Side-chain swaps in a minibinder against a Fusobacterium protein

The target is a DUF4258 domain-containing protein from Fusobacterium.

Target sequence: MYVGDEHPELKINWAATNNKRGSHALERLTERNISKLDVEYYVENGKVLKQSGRNYAFVTEKGMAVLSDDGVLITSYSSEYYDETMKEAVRRLFGK

Starting binder sequence: LSFYERALRILSGEASEREIEEYFREARRRLEELARREPRYREILRELEERKELALRGYAVIFINSPDLGFTPLLFPHPPAAQ

Predicted structure:
Amino acid sequence: MYVGDEHPELKINWAATNNKRGSHALERLTERNISKLDVEYYVENGKVLKQSGRNYAFVTEKGMAVLSDDGVLITSYSSEYYDETMKEAVRRLFGK
Amino acid sequence: LSFYERALRILSGEASEREIEEYFREARRRLEELARREPRYREILRELEERKELALRGYAVIFINSPDLGFTPLLFPHPPAAQ
């Protein structure tokens, strides 16, 4: 749910992300050539959408990141990976 | 209407109650198939009725395909601000 001021003030926890067992989130950043600065940009500037479970998606025109409600990075990818539905939704979300 | 086209009608707030029911029925079918192979989809299935109720109340709940999350719902900002 997009809630404007009702979303949590959520920041990425890089230490918790690095220590999460079974997580490949940081490896995927390297594979996708996404820097931590890119991820921080998405989280700081993205529109916040509620995702499944207790996760939040931070969506920009350049890419997105998904965090758990405790700040662990679940996934991040650039807009080249957006499917057709996502591309159109983002286009509308940013006024295009 | 295709699944994509129904998503767009939900996003715009144009989808009827029947169209939303049909959209979520197809989403359920896809999630049930996926859950047979990937247990992570069971959590999404458990939340599906709640998500449908939000859509029936006017929230823009649509499904996307994500590289890591797979077939997953997102709640976009509109039209929940009718107060």

All structures and changes in binding here are computational predictions, unconfirmed by measurement.

With A7Y+L8Q+L11M+E47Q, the binder is predicted to hold the target much less firmly. In the parent sequence, L8 and L11 of the first helix rest against target E88, A89 and R92, while E47 hydrogen-bonds to target S52 and G53. The mutant cannot be placed reliably, so no single swap takes the blame. The parent sequence stays.

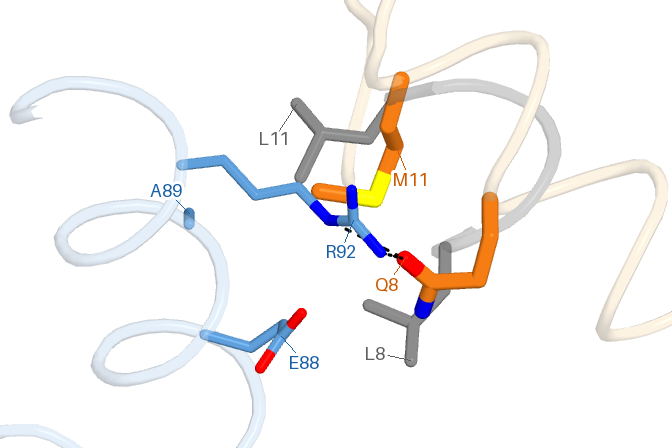
L11M and L8Q, with old side chains gray, new ones orange, and target E88, A89 and R92 blue. Each close-up shows one of several predicted models, with close polar atoms joined by dashes; only those that persist from model to model count as bonds in the text.

With L11V+P67V+D68S+F76I, predicted affinity drops sharply. Binder D68 forms salt bridges with target R28 and R32, and F76 lies against target L49, A89 and L93. Losing the charge and the ring could both hurt, though the mutant yields no dependable complex to check. I discard it.

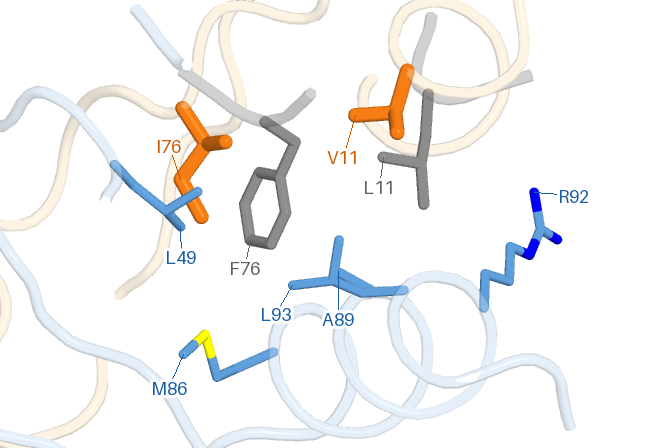
F76I and L11V overlaid on the parent pose, near target L49, A89, R92 and L93.

I44L+N65I is expected to strongly disfavor complex formation. Binder I44 only grazes target S52, and N65 bonds to target D83 through its backbone, which isoleucine could in principle also do. These contacts do not explain the loss, and the mutant's placement is uncertain. Neither swap is kept.

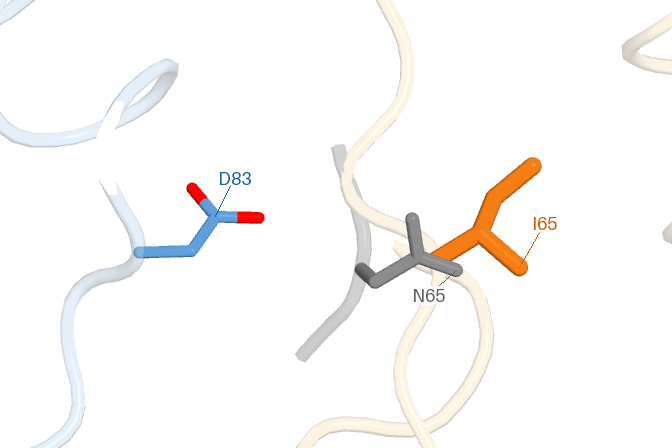
N65I beside target D83.

Here's my read on F63E+L69T: a large predicted loss in affinity. Binder loop residue L69 nestles against target Q51, V66 and T75, where threonine would offer less nonpolar surface. F63 hardly reaches the target, so any cost there may involve the binder's own fold. No trustworthy pose emerges, and the parent sequence stands.

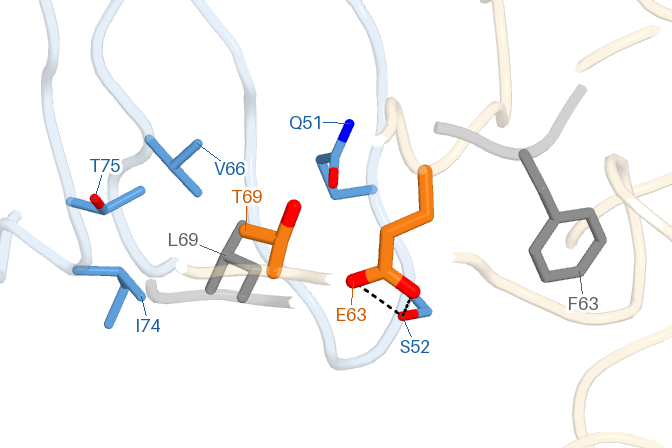
L69T and F63E with target Q51, V66, I74 and T75.

With Y4F+N65E+P73V+P77G, the modelled hold on the target is far weaker. In the parent sequence, Y4 meets target E84 and T85, P73 meets target S52, and P77 meets target L93. Replacing the prolines may loosen the backbone, and glutamate may repel target D83, but the binding geometry is unresolved. I drop the mutant.

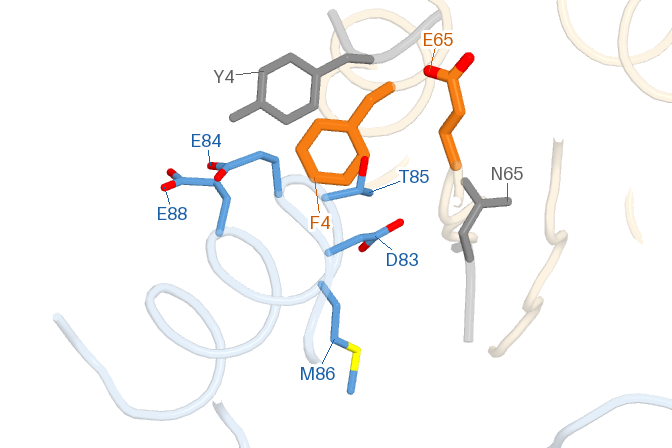
Y4F and N65E overlaid on the parent pose, near target D83, E84 and T85.

Given S12G+P77L, affinity is expected to increase. Binder position 77 trades contact with target L93 for V48, and I62 settles against target T85. Position 12 skims target R92 either way. Leucine against valine is a plausible hydrophobic gain, although the swaps are not tested apart. This mutant becomes the parent sequence.

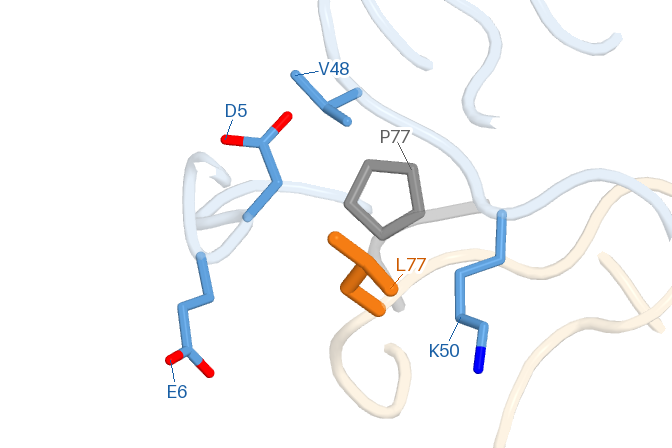
P77L, with the old binder overlaid on the new pose, near target E6, V48 and K50.

L8I+L11H+F63L+L75D is predicted to weigh heavily against complex formation. Binder L11 covers target E88, A89 and R92, and L75 pairs backbone to backbone with target K50. Histidine may fit the first patch poorly, and aspartate generally suits strands badly. Without a credible pose these remain guesses, and nothing carries forward.

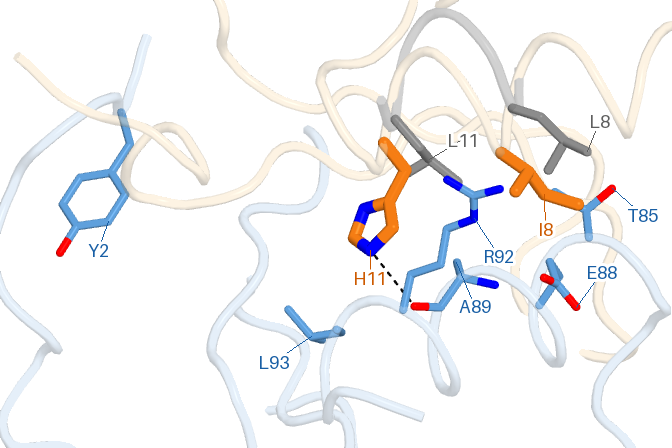
L11H and L8I with target E88, A89 and R92.

My read on A7M+L75R is a steep fall in predicted affinity. Binder A7 just brushes target T85 and may lack room for methionine, while arginine at 75 would bring positive charge beside target K50. The mutant's position is too uncertain to confirm either idea. I keep the parent sequence.

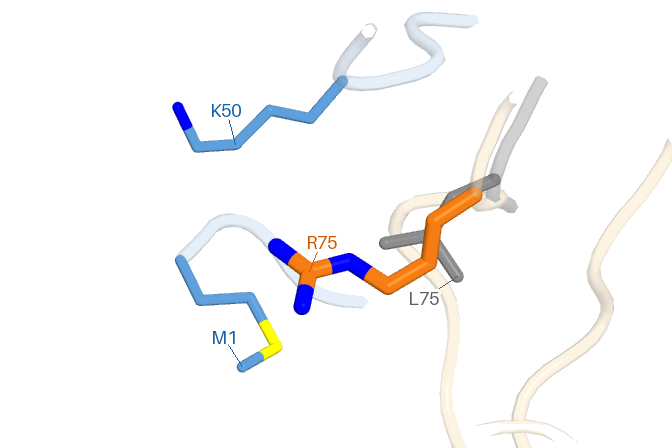
L75R beside target M1 and K50.

With L8Y+R51L+L54R+L75Q, the binder is predicted to hold the target more firmly. R51L gives up a hydrogen bond to target Q51 but removes a positive charge near target K50. Binder Q75 keeps the strand pairing with K50 and adds a hydrogen bond to the backbone of target Q51. Y8 leans on target E88 as leucine did, position 54 makes no lasting contact, and L11 leaves target R92. Less repulsion and the new bond may both help. All four swaps enter the parent sequence.

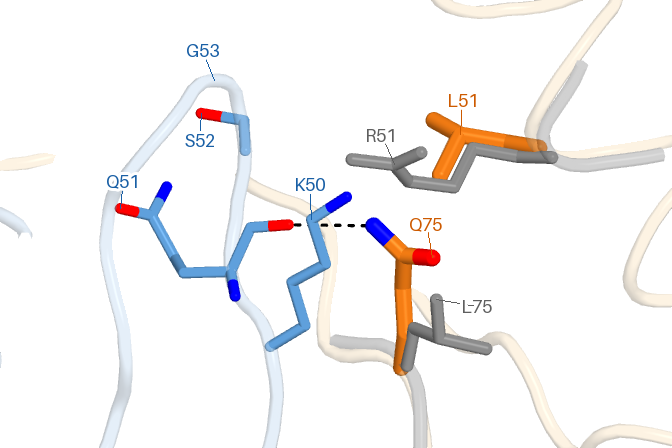
L75Q and R51L with target K50, Q51, S52 and G53.

After L74M+L77N, affinity is expected to decrease greatly. Binder M74 retains target L49 and M86 but loses Q51, and N77 leaves target V48 and K50 for Y2. Binder Q75 also loses its bond to target Q51, and S66 its packing against target Y77. The leucines seem to seat this segment better, so they stay.

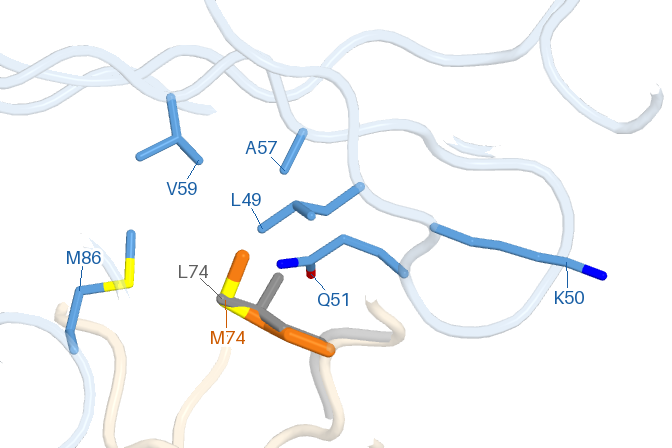
L74M among target L49, Q51, A57 and M86.

E50R+I64V is predicted to leave complex formation essentially unaffected. Binder position 50 has no persistent target contact in either form, and valine at 64 reaches target T85 and M86 as isoleucine does. The smaller branched side chain appears sufficient here, but the parent sequence is unchanged.

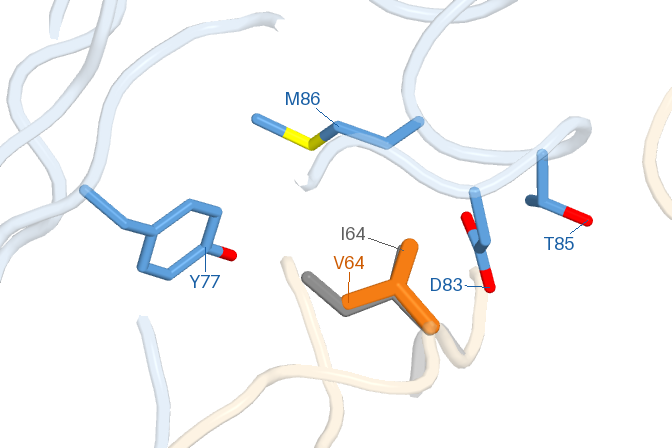
I64V with target Y77, D83, T85 and M86.

Here's my read on F63A+P67A: a major loss in computed affinity. Binder P67 sits against target Y77 and Y81, and alanine would give up both ring surface and loop rigidity. Trimming F63 might also weaken the binder's fold. No reliable bound arrangement is found, and I set the mutant aside.

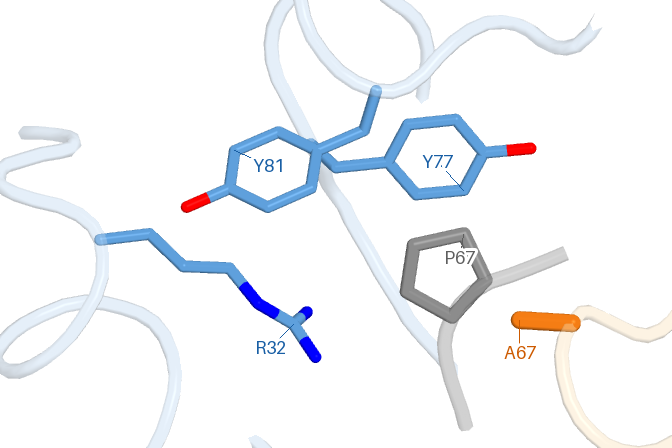
P67A overlaid on the parent pose, near target R32, Y77 and Y81.

With E47Q+I62Q+N65H+L69M, the binder is expected to grip far less firmly. Binder I62 contacts target T85, and L69 fits against target V66, I74 and T75. Added polarity at 62 or a new shape at 69 could spoil that packing, but the mutant has no convincing pose to inspect. The parent sequence stays.

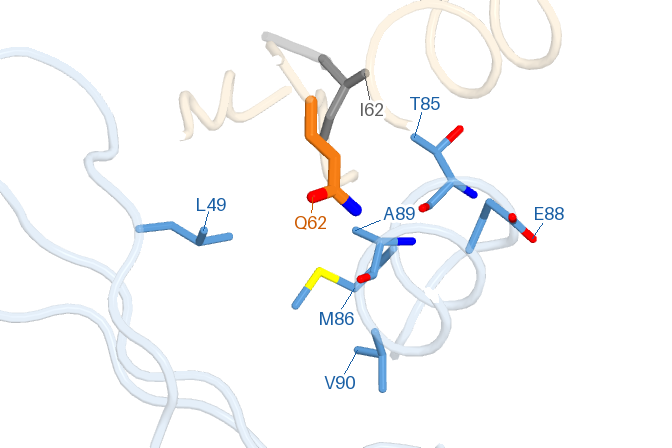
I62Q overlaid on the parent pose, near target T85, M86 and A89.

In the case of L11R+N65D+L69M+Q75E, predicted affinity falls a long way. The binder shifts: position 11 loses target E88 and A89, position 65 loses target D83, and M69 loses target I74. Binder E75 keeps only its backbone bond to target K50. Repulsion between binder D65 and target D83 may contribute, and new bonds from D68 to target Y77 apparently cannot compensate. None of the swaps is kept.

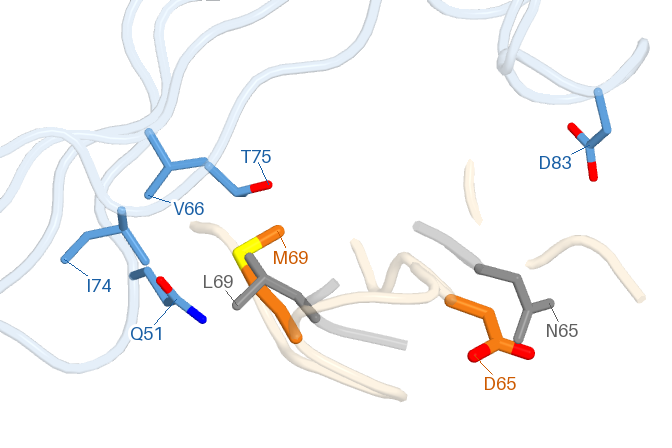
L69M and N65D with target V66, I74, T75 and D83.

E47D+I64V+L74F+Q75N strongly disfavors the modelled complex. The shorter binder D47 and N75 lose hydrogen bonds to the backbone of target G53 and Q51, respectively. F74 reaches further, to target A57 and M64, but the binder moves and Y4 loses target E84. Since I64V was tolerated earlier, I suspect lost reach or excess bulk in the other swaps. The mutant is dropped.

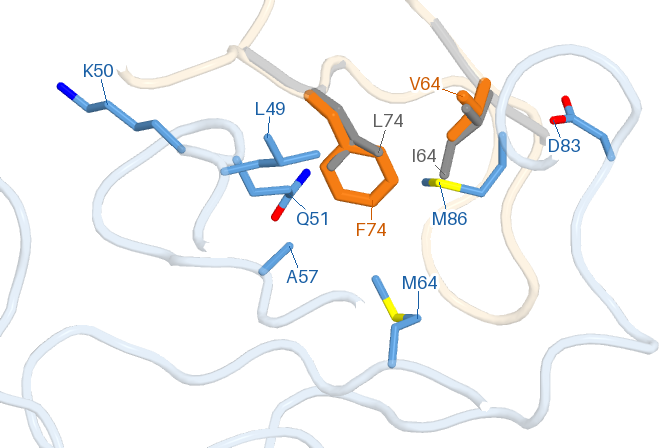
L74F and I64V among target L49, Q51, A57, M64 and M86.

My read on D68N+P73Q is a large predicted loss in affinity. Binder N68 hydrogen-bonds to target R28, but the salt bridges to R28 and R32 are gone. Q73 and E47 gain bonds to target S52, while Q75 loses its bond to target Q51. The missing charge is a likely cause, though it is not isolated. I retain the parent sequence.

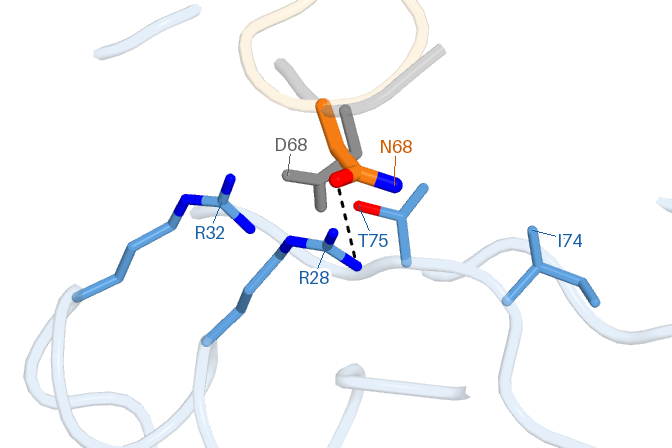
D68N with target R28, R32 and T75.

With P73H+Q75D, the binder is predicted to hold the target much more weakly. H73 picks up contact with target Q51, but binder positions 72 and 75 lose their hydrogen bonds to it, and L69 slips off target V66. An acid beside target K50 apparently does not make up for this. The parent sequence stands.

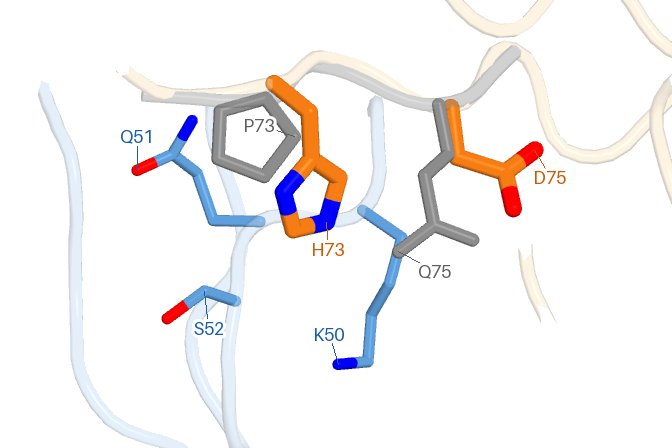
P73H and Q75D with target K50, Q51 and S52.

The best design overall carries L8Y+S12G+R51L+L54R+L75Q+P77L and is predicted to bind far better than the start, with a confidently modelled interface.

Final binder sequence: LSFYERAYRILGGEASEREIEEYFREARRRLEELARREPRYREILRELEELKERALRGYAVIFINSPDLGFTPLQFLHPPAAQ

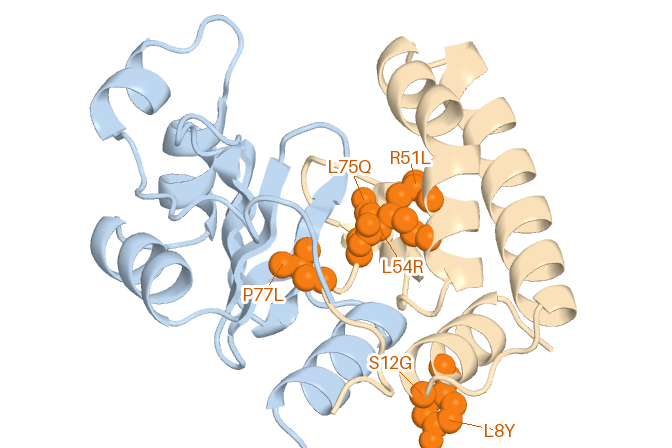
The final complex, with the target pale blue, the binder pale orange and side chains that differ from the start as orange spheres.

The predictions favor a binder strand that pairs with target K50, with nonpolar side chains around it: L74 against target L49 and M86, F76 against target L49, A89 and L93, and L77 against target V48. At binder 75 they favor glutamine, which is neutral and long enough to reach the backbone of target Q51. In the preceding binder loop, they favor proline at 67 against target Y77 and Y81, aspartate at 68 for target R28 and R32, and leucine at 69 against target V66 and I74. Binder Y4, Y8, L11, I62 and I64 supply aromatic or aliphatic cover for the target helix from E84 to A89, while E47 reaches target G53.

Designs are predicted to fare worse with a positive charge near target K50, an acid or a shorter amide at binder 75, no charge at 68, or polar replacements at 11, 62, 69 and 77. Every mutant altering binder F63, N65, P73 or L74 also fares poorly. Because the swaps always come in groups, each of these preferences is an inference.